Side-chain replacements in a minibinder against the antirestriction protein ArdR

The binding site on ArdR, an antirestriction protein from the Pseudomonas syringae group, poses a mixed chemical problem. A binder has to satisfy the backbone hydrogen-bonding groups of an exposed strand, cover aromatic side chains, and accommodate the acidic and basic residues around them. All structures and binding effects described here are computed rather than measured.

Target sequence: MQQLIEALRSTAAKWRAGNLEYREGVVLIWQGAVYGWKDSLRDPSDENPGVYAVNETDHIFIAEGGDECNGAKCWVAAVLDNK

Starting 94-residue binder: SKKEIVEYILKKLKEIIEKYKEKFKKAIDELHKDLKSFAKELKEELGDIVDYSLSYYKYEENGKEIREVSLRIYLEPYKISLRVRDGKPELRVN

Initially, the binder's first strand pairs with the target, its Leu54, Tyr56 and Lys58 making backbone hydrogen bonds to target Asp39, Trp37 and Tyr35, respectively. Its second helix meets target Glu21, Tyr22 and Trp37, and its second strand reaches target Arg42, Asp43 and Asp46. Each trial replaces binder residues in the baseline, the best design so far, and replacements are carried forward only where stated.

In trial 1, histidine 32 to tyrosine with tyrosine 59 to leucine is predicted to leave binding about as strong as in the baseline. Tyr32, on the second helix, lies against target Tyr22 and Trp37 as histidine does. Leu59, on the first strand, makes fuller contact with target Tyr35, without evident benefit.

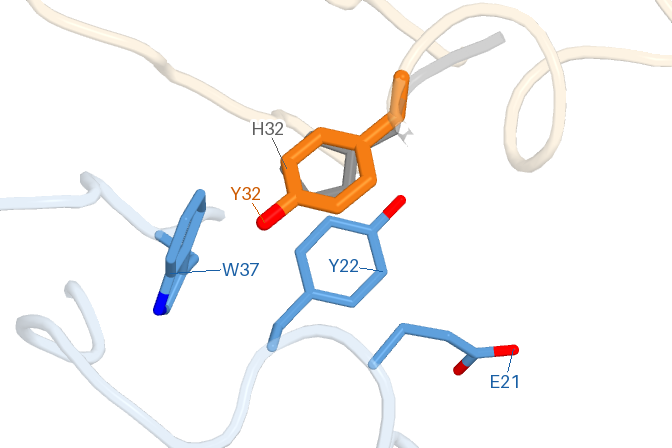
Histidine 32 to tyrosine beside target Glu21, Tyr22 and Trp37, with the old side chain gray, the new one orange and target residues blue. These views use one predicted model apiece and draw its polar contacts as dashes; the text follows the consensus of the predictions, so the two can differ.

If we introduce leucine 54 to tyrosine and tyrosine 57 to glutamate, as in trial 2, predicted binding is far looser. In the baseline, Leu54 rests against target Trp37 and Asp39, while Tyr57 contacts target Leu28 and Tyr35 and hydrogen-bonds to target Glu47. The variant cannot be placed reliably on the target. Crowding at position 54 and repulsion between the new glutamate and target Glu47 are both plausible causes.

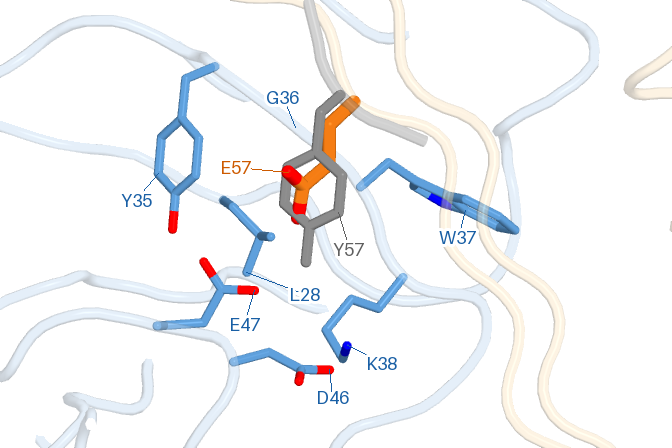
Tyrosine 57 to glutamate, laid onto the earlier design's pose, near target Leu28, Tyr35, Asp46 and Glu47.

In trial 3, predicted affinity following lysine 33 to arginine and tyrosine 57 to tryptophan increases. Arg33 preserves the helix's salt bridge to target Glu21. Trp57 keeps the contact with target Tyr35 and the hydrogen bond to Glu47, and trades target Leu28 for Asp46, while binder Tyr74 loses contact with target Arg42. The indole may suit this patch by combining a broad face with a hydrogen-bond donor, although its effect is not isolated. Both replacements enter the baseline.

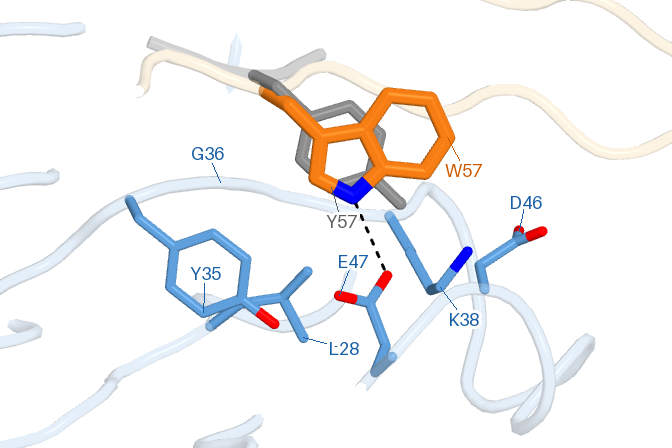
Tyrosine 57 to tryptophan among target Leu28, Tyr35, Asp46 and Glu47.

With tyrosine 56 to lysine and tryptophan 57 to serine, in trial 4, the design is modelled to bind far more loosely. Baseline Tyr56 touches target Trp15, Tyr22 and Trp37. The variant adopts a different pose, in which the Lys56 backbone pairs with target Asp39 instead of Trp37, and Ser57 meets target Lys38. This suggests that the aromatic pair helps hold the strands in register.

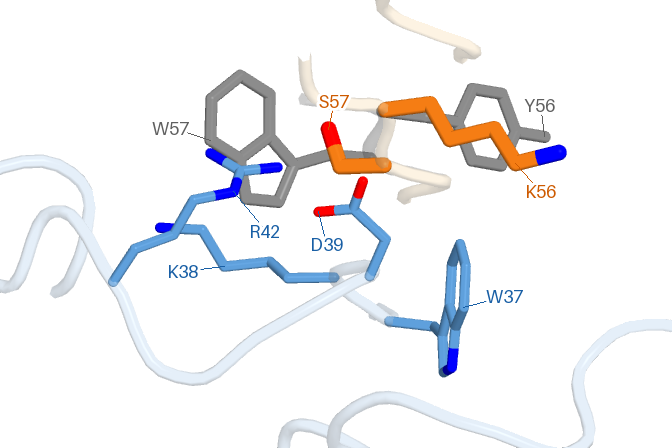
Tyrosine 56 to lysine and tryptophan 57 to serine, with the old binder laid onto the new pose, near target Trp37, Lys38, Asp39 and Arg42.

The trial 5 variant, arginine 33 to tyrosine with leucine 54 to tyrosine, is expected to bind far less avidly than the baseline. No dependable bound arrangement emerges. Tyr33 cannot form the salt bridge to target Glu21, and the recurrence of Tyr54 suggests that its ring fits poorly beside target Trp37 and Asp39.

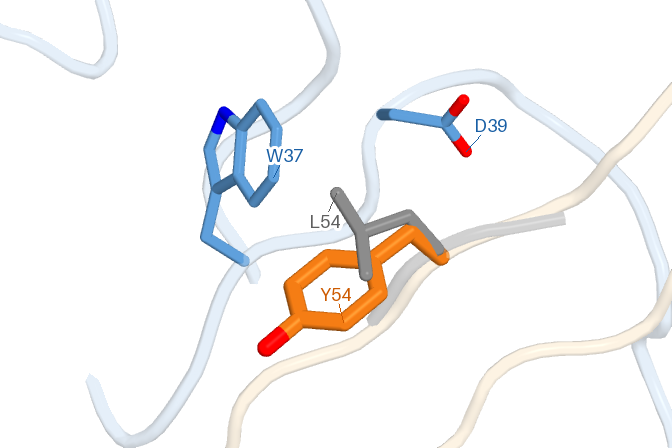
Leucine 54 to tyrosine beside target Trp37 and Asp39.

For leucine 46 to glycine, in trial 6, the prediction is a large loss in affinity. Neither residue touches the target consistently, and a new contact between binder Tyr52 and target Asp39 does not explain the result. Glycine may destabilize the second helix or its packing within the binder.

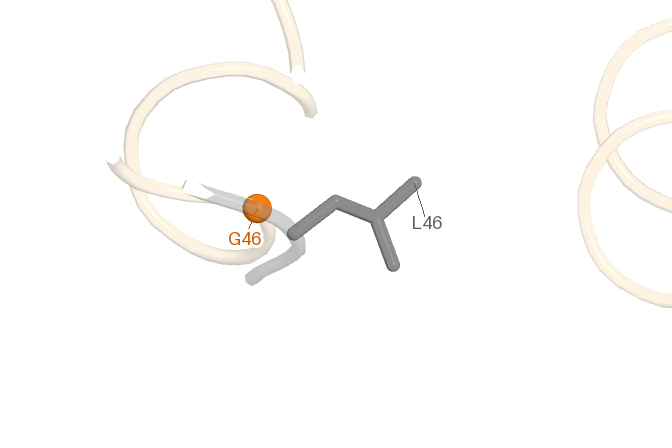
Leucine 46 to glycine, with no target residue close enough to be drawn.

In trial 7, histidine 32 to methionine with isoleucine 49 to leucine is predicted to make binding far stronger. Met32 stays against target Tyr22 and Trp37 but gives up the hydrogen bond that histidine makes, in this baseline, to the backbone of target Glu21. A flexible, nonpolar side chain may fit those rings better. Loop position 49 has no lasting target contact before or after, but could contribute through the fold. Both replacements are carried forward.

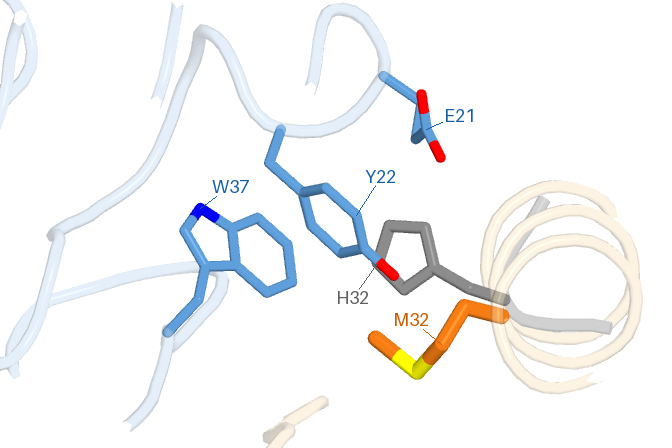
Histidine 32 to methionine beside target Glu21, Tyr22 and Trp37.

If we introduce leucine 54 to phenylalanine and arginine 72 to phenylalanine, as in trial 8, modelled binding is far looser. The complex has no reliable geometry. Removing Arg72 from the second strand forfeits its salt bridges to target Asp43 and Asp46, a likely cost that cannot be separated from the added bulk at position 54.

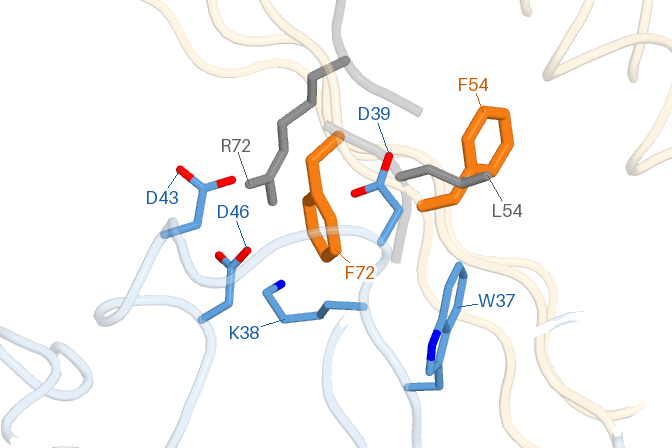
Leucine 54 to phenylalanine and arginine 72 to phenylalanine near target Trp37, Asp39, Asp43 and Asp46.

In trial 9, computed affinity following leucine 54 to proline decreases sharply, and the binder's placement becomes uncertain. Leu54 pairs through its backbone with target Asp39. Proline lacks an amide hydrogen and distorts strands, so it probably disrupts that pairing.

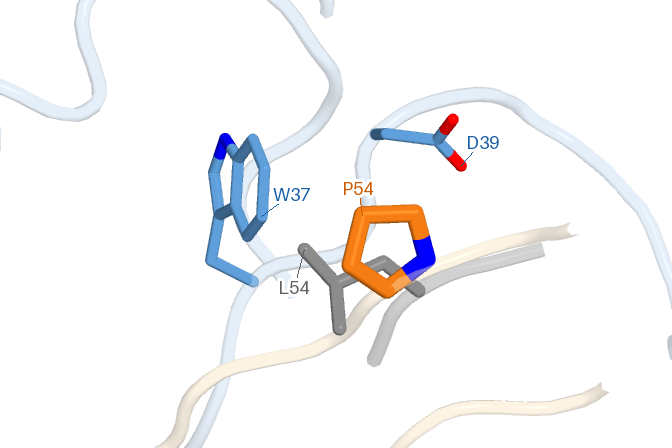
Leucine 54 to proline beside target Trp37 and Asp39.

With methionine 32 to isoleucine, in trial 10, the design is predicted to bind more tightly. Ile32 keeps the contact with target Tyr22 and loses that with Trp37, while binder Asp29 now also lies against Tyr22. The compact, branched side chain may let the helix settle better around this ring. Ile32 joins the baseline.

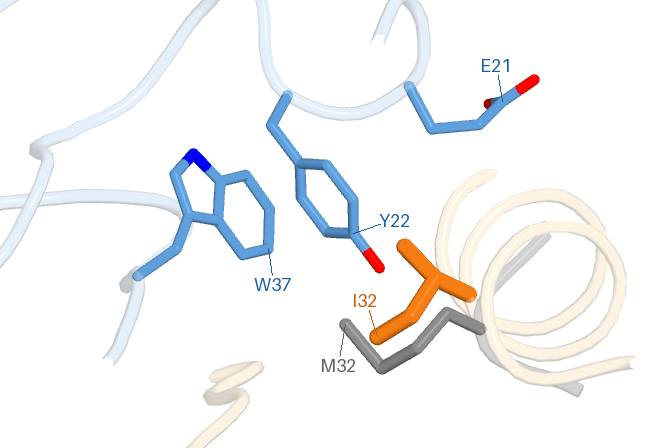
Methionine 32 to isoleucine near target Glu21, Tyr22 and Trp37.

The trial 11 variant, isoleucine 32 to serine with leucine 54 to arginine, is expected to bind far less avidly. Arg54 retains leucine's contacts, but Ser32 only grazes target Tyr22. Binder Asp29 also leaves that ring, and binder Lys36 loses its hydrogen bond to the backbone of target Glu21. A loosened helix may outweigh the second strand's new contacts with target Arg42 and Asp43, though Arg54 could also carry a cost.

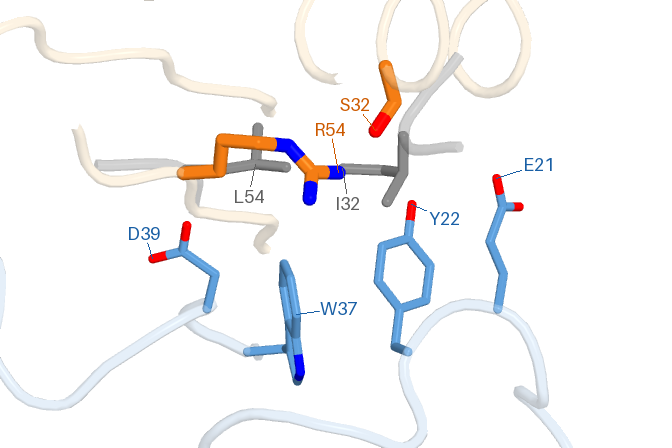
Leucine 54 to arginine and isoleucine 32 to serine near target Glu21, Tyr22, Trp37 and Asp39.

For lysine 36 to tryptophan with serine 53 to glycine, in trial 12, the prediction is a large loss in affinity. On the helix, Trp36 touches target Glu24, Trp37 and Asp39 but sacrifices lysine's salt bridge to Glu24 and hydrogen bond to Glu21. On the strand, Gly53 loses serine's hydrogen bond to target Asp43 and most of its contact with Arg42. The added ring apparently cannot repay these losses.

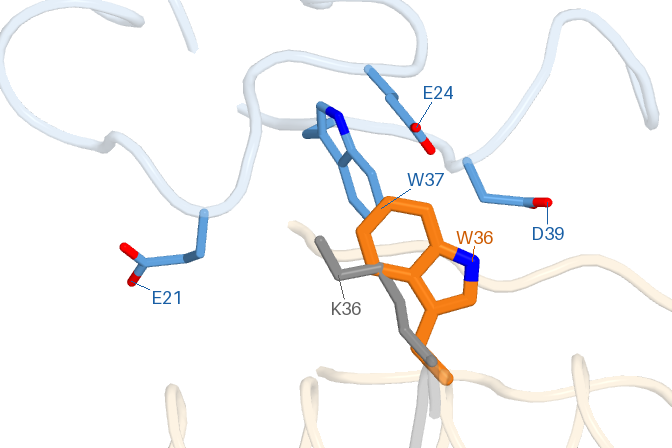
Lysine 36 to tryptophan among target Glu21, Glu24, Trp37 and Asp39.

In trial 13, tyrosine 56 to tryptophan is predicted to leave binding strength about the same. Trp56 maintains the backbone pairing with target Trp37 and adds contact with target Trp15, Tyr22, Gly36 and Trp37. Binder Asp29, however, disengages from target Tyr22, which may cancel the gain. The baseline keeps Tyr56.

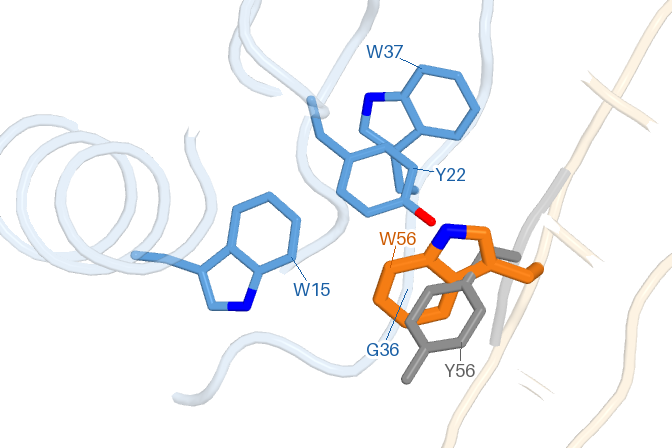
Tyrosine 56 to tryptophan among target Trp15, Tyr22, Gly36 and Trp37.

If we introduce aspartate 29 to leucine and isoleucine 32 to asparagine, as in trial 14, predicted binding is looser. Both new residues still touch target Tyr22, and both hydrogen-bond to it, so the contacts do not readily explain the decline. Burying a polar amide in place of isoleucine is one possible cost.

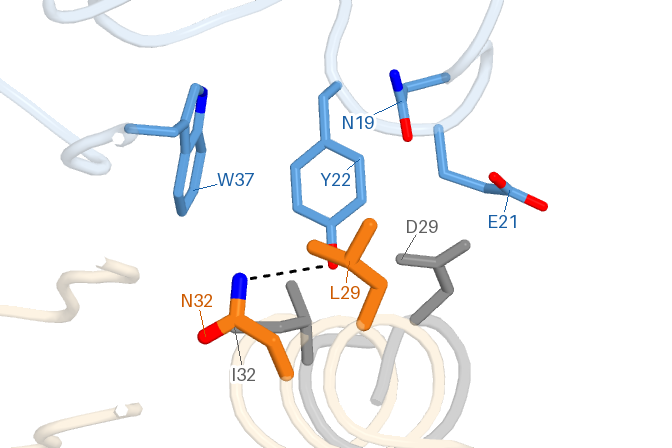
Aspartate 29 to leucine and isoleucine 32 to asparagine near target Asn19, Glu21, Tyr22 and Trp37.

In trial 15, modelled affinity following tryptophan 57 to phenylalanine and tyrosine 74 to phenylalanine decreases greatly. Phe57 still meets target Tyr35, but no longer reaches target Asp46 or Glu47 and has no side-chain donor to offer. Tyr74 only brushes target Arg42 and Asp43, and Phe74 makes no lasting contact, so position 57 is the likelier cause.

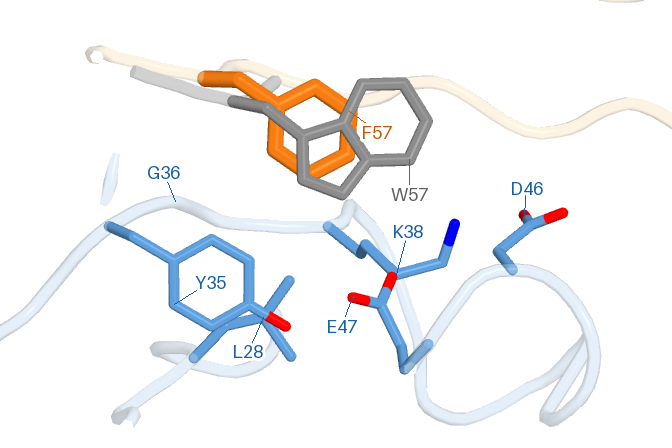
Tryptophan 57 to phenylalanine near target Tyr35, Asp46 and Glu47.

With serine 53 to tyrosine, in trial 16, the design is computed to bind far more loosely. Tyr53 lies against target Arg42 and Asp43, but serine's hydrogen bond to Asp43 is gone. This charged patch appears to favor a small hydroxyl group held close to the backbone.

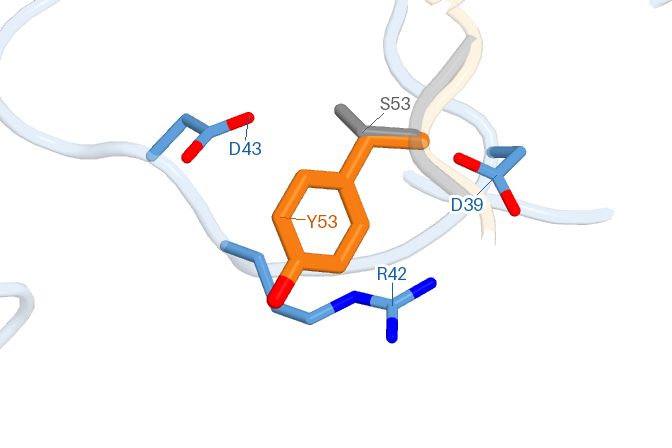
Serine 53 to tyrosine beside target Asp39, Arg42 and Asp43.

The trial 17 variant, leucine 54 to isoleucine with tryptophan 57 to leucine, is expected to bind far less avidly. Ile54 still pairs with target Asp39 but loses Trp37, and Leu57 retains only target Tyr35. Binder Ser55 also loses its hydrogen bond to target Lys38. New contacts from binder Lys36 and Tyr56 to the target's aromatic residues apparently do not compensate.

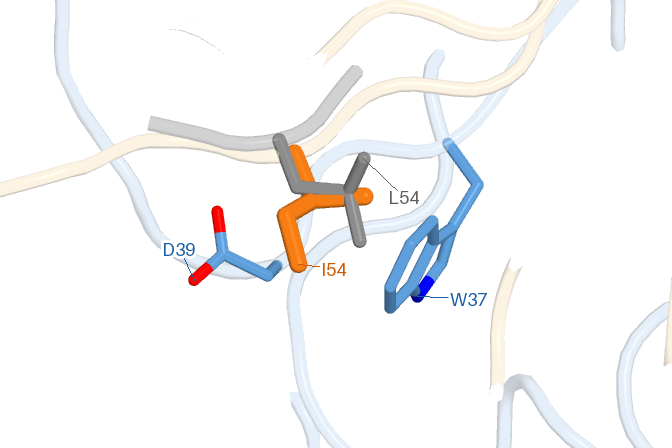
Leucine 54 to isoleucine beside target Trp37 and Asp39.

For tyrosine 52 to glutamine with leucine 54 to phenylalanine, in trial 18, the prediction is a loss in affinity. Position 52 gives up its backbone hydrogen bond with target Arg42, and Phe54 keeps target Asp39 but loses Trp37. The helix also sheds contacts with target Glu21 and Tyr22. A ring at position 54 can therefore coexist with strand pairing, though here it does not reproduce leucine's fit.

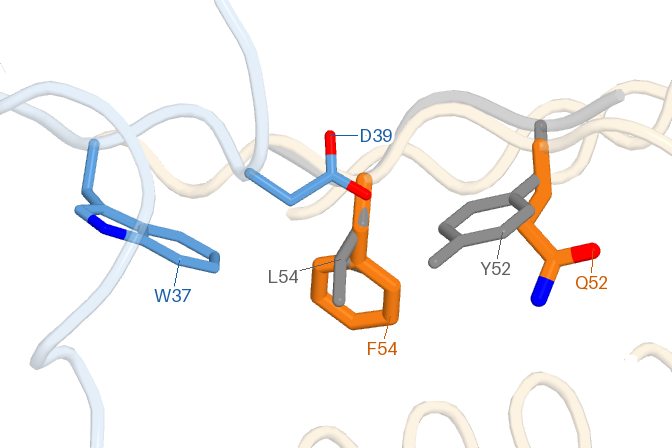
Leucine 54 to phenylalanine and tyrosine 52 to glutamine near target Trp37 and Asp39.

In trial 19, aspartate 29 to glutamate is predicted to leave binding about as strong as before. The longer side chain preserves both the contact and the hydrogen bond with target Tyr22, suggesting that either acid serves. The baseline keeps Asp29.

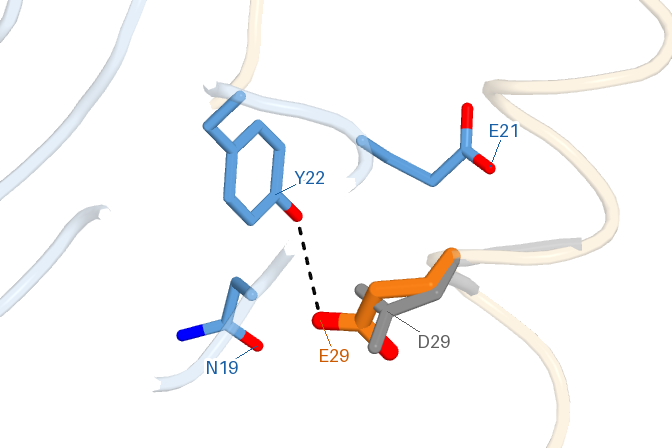
Aspartate 29 to glutamate near target Asn19, Glu21 and Tyr22.

The best design overall comes from trial 10 and carries histidine 32 to isoleucine, lysine 33 to arginine, isoleucine 49 to leucine and tyrosine 57 to tryptophan. It is predicted to bind far better than the starting design, and its interface is modelled with confidence.

Final sequence: SKKEIVEYILKKLKEIIEKYKEKFKKAIDELIRDLKSFAKELKEELGDLVDYSLSYWKYEENGKEIREVSLRIYLEPYKISLRVRDGKPELRVN

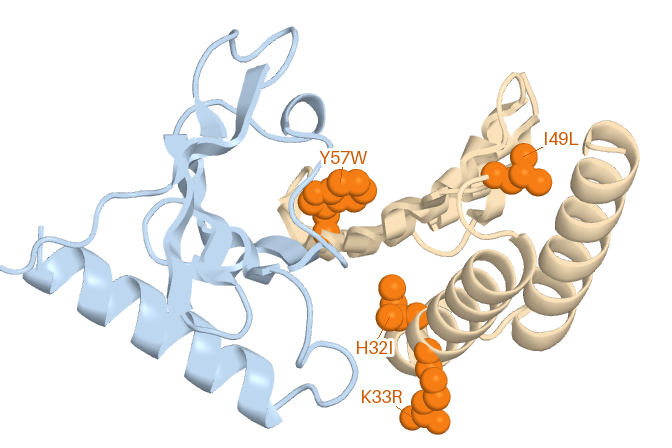
The whole final complex, with the target pale blue, the binder pale orange and side chains that differ from the start as orange spheres.

The predictions favor a binder whose strand pairs with target Asp39, Trp37 and Tyr35 through the backbone at positions 54, 56 and 58. Along that strand they favor serine at 53 to hydrogen-bond with target Asp43, leucine at 54 against target Trp37, tyrosine or tryptophan at 56, and tryptophan at 57 to span target Tyr35, Asp46 and Glu47. On the helix, they favor a nonpolar residue at 32, isoleucine above methionine, against target Tyr22, and accept either acid at 29. The favored design also matches charges, with binder Arg33, Lys36 and Arg72 facing the target's acids and binder Asp51 facing target Arg42.

The predictions argue directly against proline at 54, tyrosine at 53 and glycine at 46, even though that position lies away from the interface. Less certainly, because the evidence comes from paired replacements, they disfavor other substitutes for Leu54, small polar residues at 32, nonaromatic residues at 56, side chains at 57 that lack either a ring or a donor, and removal of the binder's salt-bridging positive charges.